Target: cysteine hydrolase family protein from Microbacterium sp. kSW2-24, numbered along the chain shown: MPLAPLDENVALIVVDLQVATAPRMEQDTLERVVANTNTLAAAFRASGKPVVVATVSGSVPGRTEMTKAHGVSTVPAGGDAPLPSLVTDAADIRIRRAPWSAFAGSDLHDQLSRRGVTQVVVTGVATSIGVESTARDAYALGYSVALPADAVMDFRPDVGAAHLAQIVPLLAEVTTTEELVAALGASGR

Binder: a nanobody, also numbered sequentially along its chain, starting as: DVQLQESGGGSVQAGGSLTLSCTASGLTFSFNIMGWYRQAPGKERELIATIHSSGRTVYKDSVQGRFIITRDNTGDNTKSTVTLQMNRLKPEDTAVYYCNTYDLVTQKRTWGQGTRVTVSS

Every structure and every effect on binding in these notes was computed from predicted models of the interface, not measured, so whether any of these designs really binds is unknown.

R109K likely left complex formation unaffected. In the working design, the binder's Arg109, in CDR3, formed a salt bridge with the target's Asp150. In the mutant, Lys109 formed one with the target's Glu178 instead. Both side chains are positively charged and two target acids lay within reach, which probably explains the tie. The working design kept Arg109.

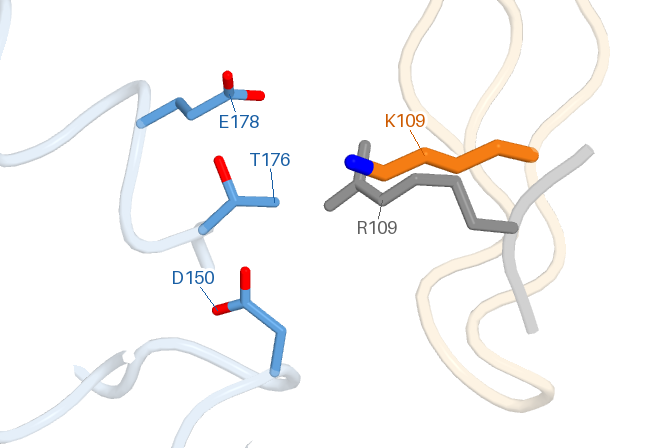
R109K, with the old side chain in gray, the new one in orange, and target residues Asp150, Thr176 and Glu178 in blue. Here and below, any dashes link polar atoms that lie close in one sampled model; some don't hold up in repeat predictions, and the text doesn't count them.

Once Y102W was made, the predicted interaction with the target was badly undermined. Tyr102, in CDR3, had hydrogen-bonded to the backbone of the target's Asp150 and packed against Asp150 and Thr176. The model could not place Trp102 reliably. Trp is bulkier and lacks Tyr's hydroxyl, so it may have suited this polar spot poorly. Tyr102 stayed.

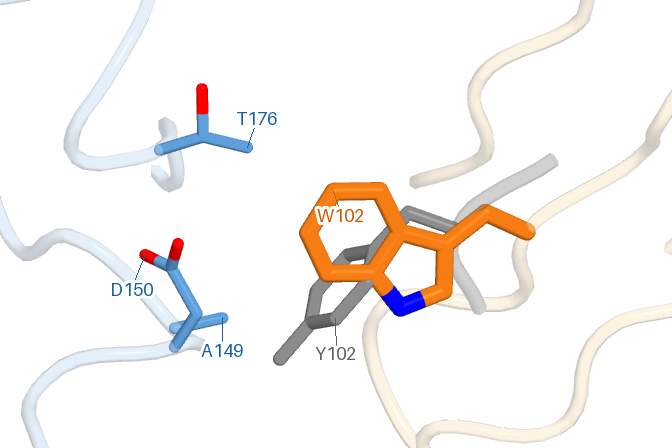
Y102W beside target residues Ala149, Asp150 and Thr176.

Swapped into the working design, the H52R mutation was predicted to impair binding severely. His52, in CDR2, had hydrogen-bonded to and packed against the target's Glu179. A positive Arg might have been expected to pair with that acid, but the mutant's interface was not predicted with any confidence, and the contacts don't say why. His52 was kept.

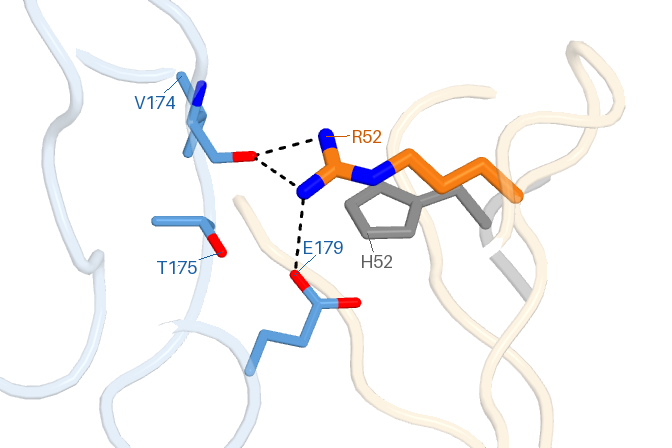
H52R beside target residues Val174, Thr175 and Glu179.

Looked at H52F today. Predicted call: reduces binding, by a plain margin. Phe52 lost the hydrogen bond to the target's Glu179 and packed on Thr175 and Thr176 instead. The whole binder shifted: its Phe31 left Pro169 and Val174 for Ala161, Ala162 and Ala165, and its Leu47 came away from Glu179. Phe cannot hydrogen-bond through its side chain, which probably contributed. The mutation was dropped.

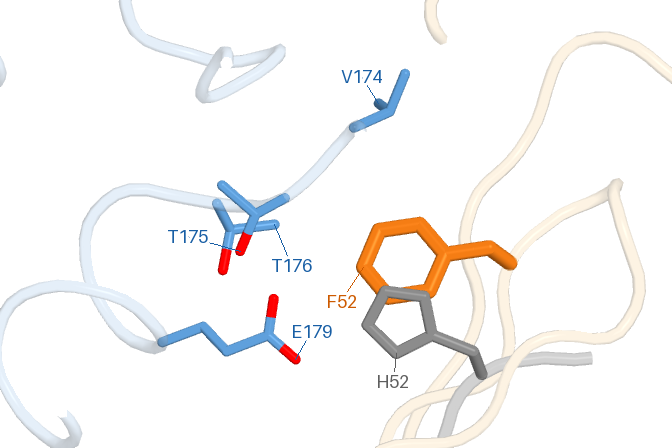
H52F beside target residues Val174, Thr175, Thr176 and Glu179.

L104K was a large predicted loss for binding. Leu104, in CDR3, had packed against the target's Val174, one hydrophobic side chain against another. With Lys104 the model gave no trustworthy placement. A charged amine is a poor partner for Val, which is the likely reason. The working design went on with Leu104.

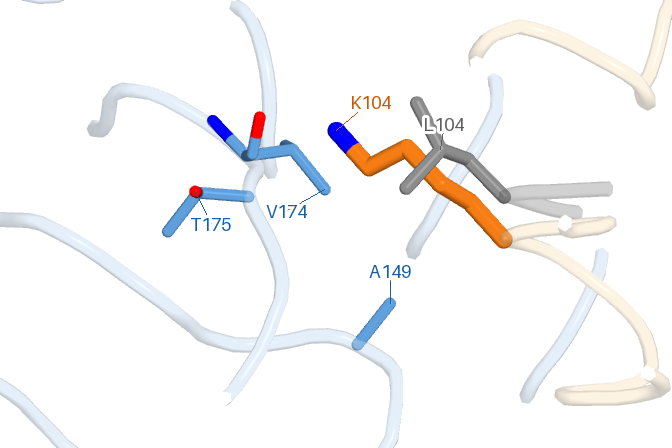
L104K, laid onto the earlier design's pose, beside target residues Ala149, Val174 and Thr175.

H52N likely disfavored complex formation, plainly though not drastically. Asn52 held no lasting contact with the target, so both the hydrogen bond and the packing of His52 on Glu179 were gone. Nearby, the binder's Ile33 picked up packing on the target's Thr175, evidently not enough to compensate. Asn is shorter than His and may simply have fallen short. His52 remained.

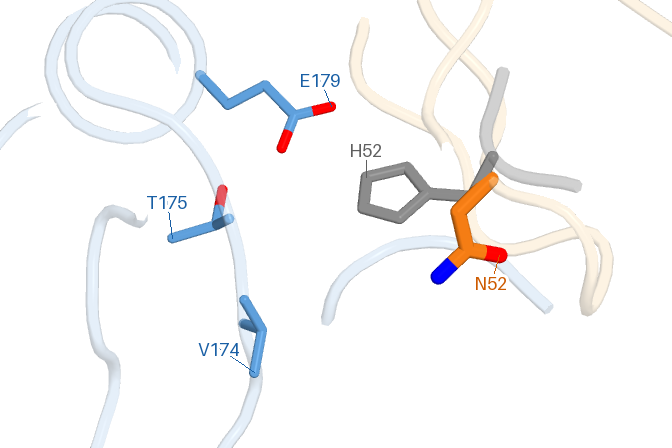
H52N beside target residues Val174, Thr175 and Glu179.

Once R56Y was made, the predicted interaction with the target was severely undermined. Arg56, in CDR2, had only grazed the target's Met1, Pro2, Leu3, Glu173 and Val174, yet the mutant's binding mode could not be predicted with confidence. Tyr carries no positive charge to offer the nearby Glu173, a possible reason, though such light contacts hardly explain so large a drop. Arg56 stayed in place.

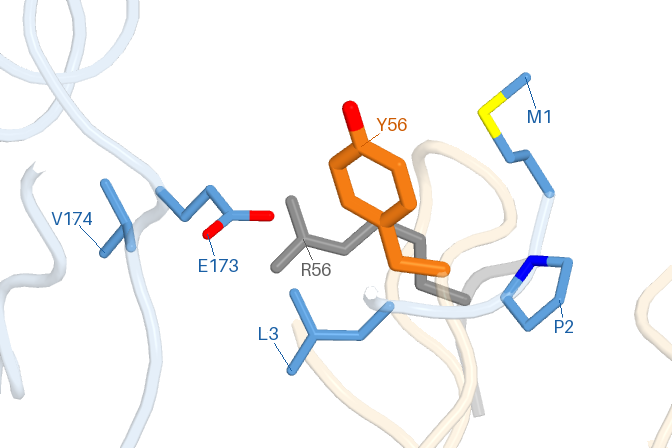
R56Y beside target residues Met1, Pro2, Leu3, Glu173 and Val174.

Swapped into the working design, the H52K mutation was predicted to impair binding by a large margin. Lys52 replaced the His that had bonded to and packed on the target's Glu179, and its placement came out unreliable. As with Arg52, adding a positive charge near this acid did not help; the contacts offer no clear reason. The mutation was not carried forward.

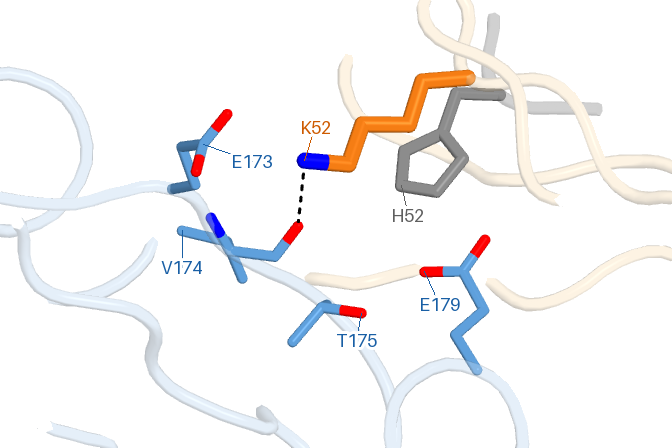
H52K beside target residues Glu173, Val174, Thr175 and Glu179.

Looked at V58K today. Predicted call: reduces binding, heavily. Val58, in CDR2, had packed on the target's Leu3 and on Glu179. Lys58 gave no dependable pose, despite the acid close by. Its long, charged chain probably fitted this small hydrophobic contact badly. Val58 was retained.

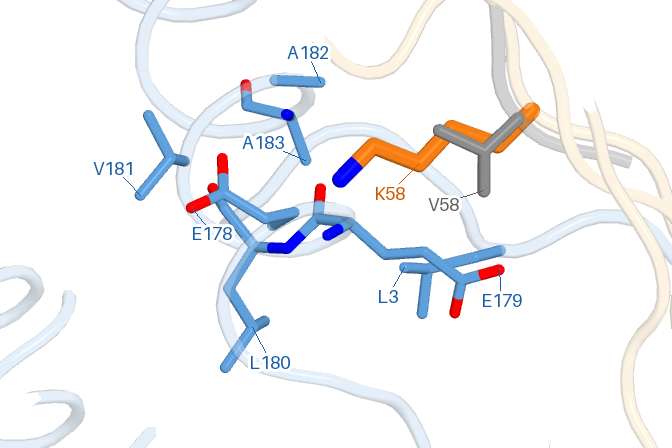
V58K, laid onto the earlier design's pose, beside target residues Leu3, Glu178, Glu179, Leu180, Val181, Ala182 and Ala183.

H52D was a large predicted loss for binding. Asp52 took the place of the His contacting the target's Glu179, and the model lost confidence in the interface. Two acids so close should repel, but Arg52 and Lys52 had fared just as badly, so charge alone cannot explain what this position needs. The working design still carried His52.

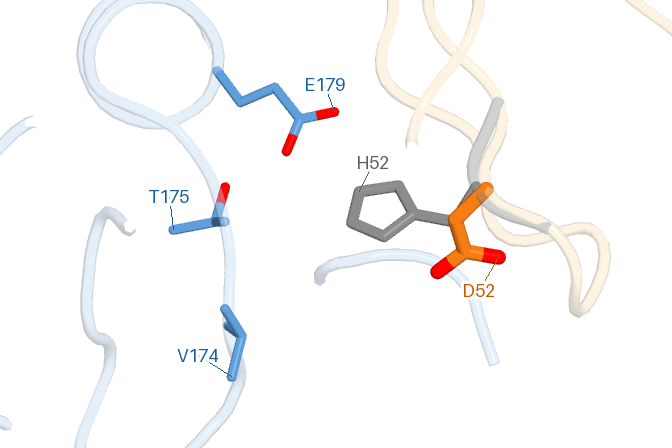
H52D, laid onto the earlier design's pose, beside target residues Val174, Thr175 and Glu179.

T50I likely disfavored complex formation, and strongly. Thr50, in CDR2, had hydrogen-bonded to the target's Glu179. Ile is similar in size but has no hydroxyl, so that bond was no longer possible, and the mutant was left without a convincing pose. Losing the polar group facing an acid is the probable cause. Thr50 was kept.

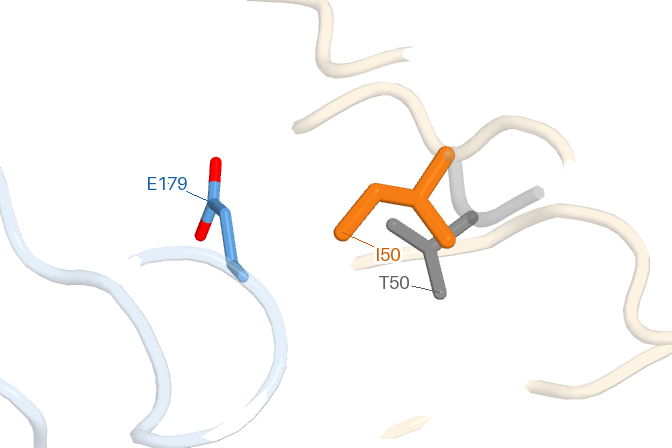
T50I beside target residue Glu179.

Once T57G was made, the predicted interaction with the target was plainly undermined. Thr57, in CDR2, had touched the target's Pro2 and Leu3 only lightly, and Gly57 made no lasting contact at all. Gly has no side chain and loosens the backbone, so the loop may have become less well held. The working design was unchanged.

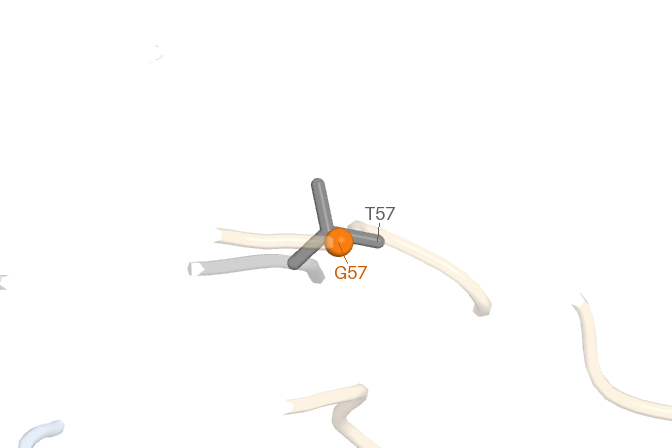
T57G, with the old binder laid onto the new pose and no target residue close enough to be drawn.

Swapped into the working design, the H52Q mutation was predicted to impair binding severely. Gln52 did find a partner, hydrogen-bonding to the backbone of the target's Val174, but the contacts of His52 with Glu179 were gone. One bond had replaced another, so the contacts do not account for the size of the drop. His52 stayed.

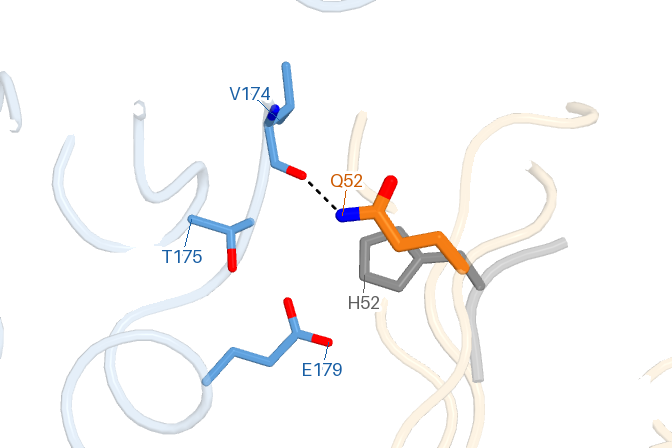
H52Q beside target residues Val174, Thr175 and Glu179.

Looked at F31L today. Predicted call: enhances binding, by a plain margin. Phe31, in CDR1, had packed on the target's Pro169 and Val174; Leu31 kept only Val174. The binder's Leu104 gained packing on Thr175, while His52 lost its hydrogen bond to Glu179 and Gln107 lost the one to the backbone of Ala149. The smaller hydrophobic side chain may have let the neighboring loops settle better, but the contact changes alone don't explain the gain. Leu31 was carried into the working design.

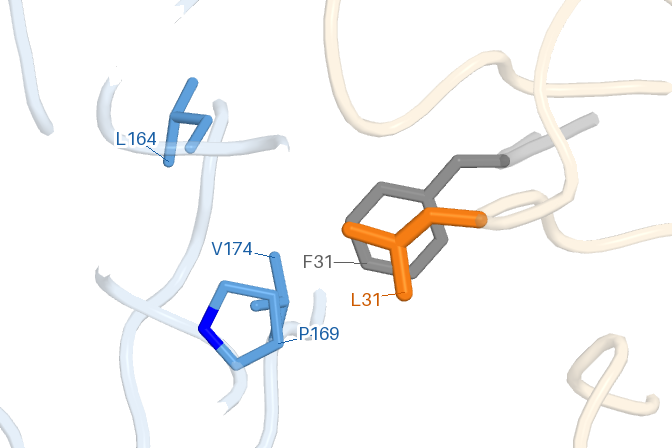
F31L beside target residues Leu164, Pro169 and Val174.

Q107N was a plain predicted gain for binding. In the working design, now with Leu31, Gln107 of CDR3 packed on the target's Ala149. Asn107 hydrogen-bonded instead to the backbone of Ala149 and Asp150. Asn has the same amide on a shorter chain, which probably suited these close backbone groups. The working design now carried both Leu31 and Asn107.

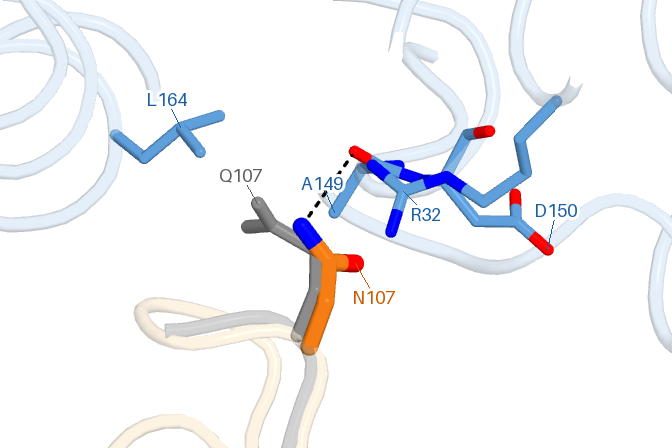
Q107N beside target residues Arg32, Ala149, Asp150 and Leu164.

V58M likely disfavored complex formation, to a plain degree. Val58 now packed on the target's Pro5 and Glu179; Met58 held on to Glu179 but lost Pro5. Met is hydrophobic too, so its longer, more flexible chain is the likelier problem. Val58 stayed.

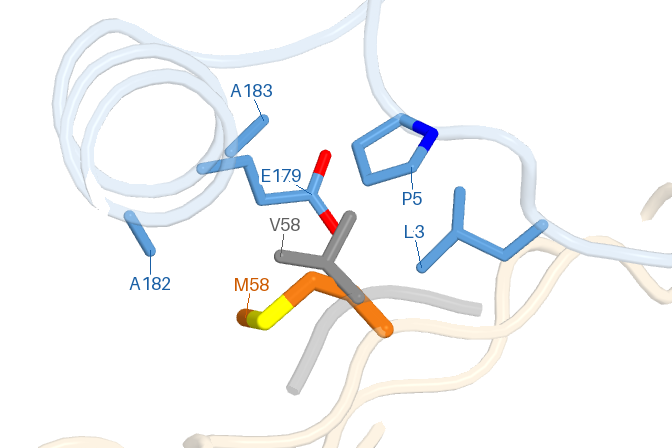
V58M beside target residues Leu3, Pro5, Glu179, Ala182 and Ala183.

Once R109Y was made, the predicted interaction with the target was severely undermined. In this working design Arg109 formed its salt bridge with the target's Glu178, whereas Tyr109 made no lasting contact. The binder's Asp61 also lost its packing on Ala186, and Asn107 its hydrogen bond to the backbone of Ala149. Loss of the positive charge is the likely root, since Lys109 had kept a salt bridge and cost nothing. Arg109 was retained.

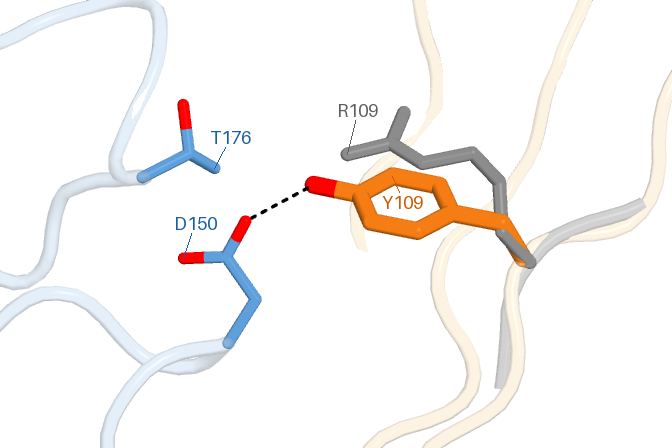
R109Y, with the old binder laid onto the new pose, beside target residues Asp150 and Thr176.

Swapped into the working design, the Y102H mutation was predicted to impair binding plainly. Tyr102 had packed on the target's Thr176, which His102 only grazed. Elsewhere, the binder's Arg56 gained a salt bridge with Glu179 but lost its packing on Glu173, and Asn107 gained packing on Asp150. Thr50 lost its hydrogen bond to Glu179, and Asp61 its packing on Ala186. His has a smaller ring, which may be why it covered Thr176 less well. Tyr102 stayed.

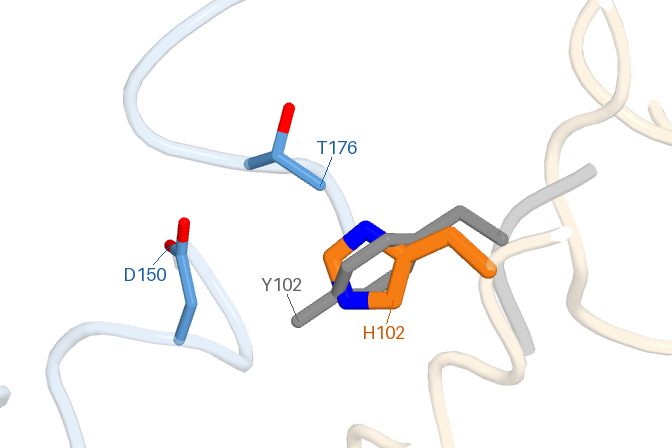
Y102H beside target residues Asp150 and Thr176.

The best design overall was the starting nanobody with F31L and Q107N, predicted to bind far better than the start: DVQLQESGGGSVQAGGSLTLSCTASGLTFSLNIMGWYRQAPGKERELIATIHSSGRTVYKDSVQGRFIITRDNTGDNTKSTVTLQMNRLKPEDTAVYYCNTYDLVTNKRTWGQGTRVTVSS

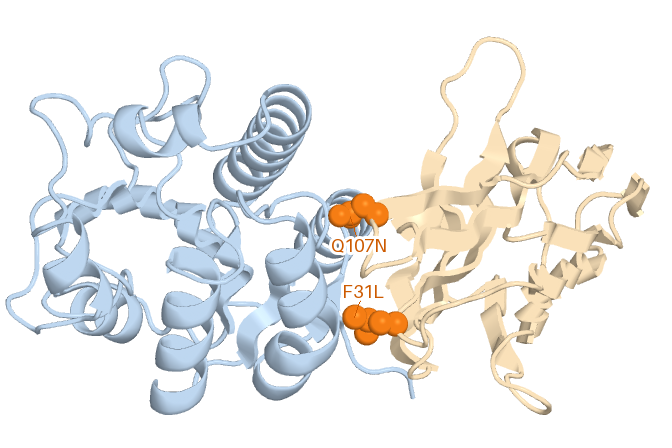
The whole final complex, with the target in pale blue, the binder in pale orange, and the changed side chains Leu31 and Asn107 as orange spheres.

What the predictions favored was a binder that met two kinds of surface on this target. One was acidic. Glu178 and Asp150 called for a positive charge at position 109, where Lys served as well as Arg but Tyr did not. Glu179 favored the small hydroxyl of Thr50 over Ile. Arg56, modelled in the final design in a salt bridge with Glu173, was better left alone than changed to Tyr.

The other was hydrophobic, around Val174 and Pro5. It favored Leu at 31 and 104 and compact Val at 58; Lys was very costly at 104 and 58, and Met at 58 was a milder loss. Between them, the exposed backbone of Ala149 and Asp150 favored the short amide of Asn107, and Thr176 favored the broad ring of Tyr102 over either Trp or His.

Position 52 called for the most caution. Arg, Lys, Asp, Gln, Asn and Phe all lost ground to His, with no single property explaining why. In the final model His52 hydrogen-bonded to the backbone of Val174, yet Gln52 had made that same contact in the earlier design and fared badly. The predictions favored keeping His52, keeping Thr57 rather than Gly, and not assuming that a positive charge near an acid will help wherever it is placed.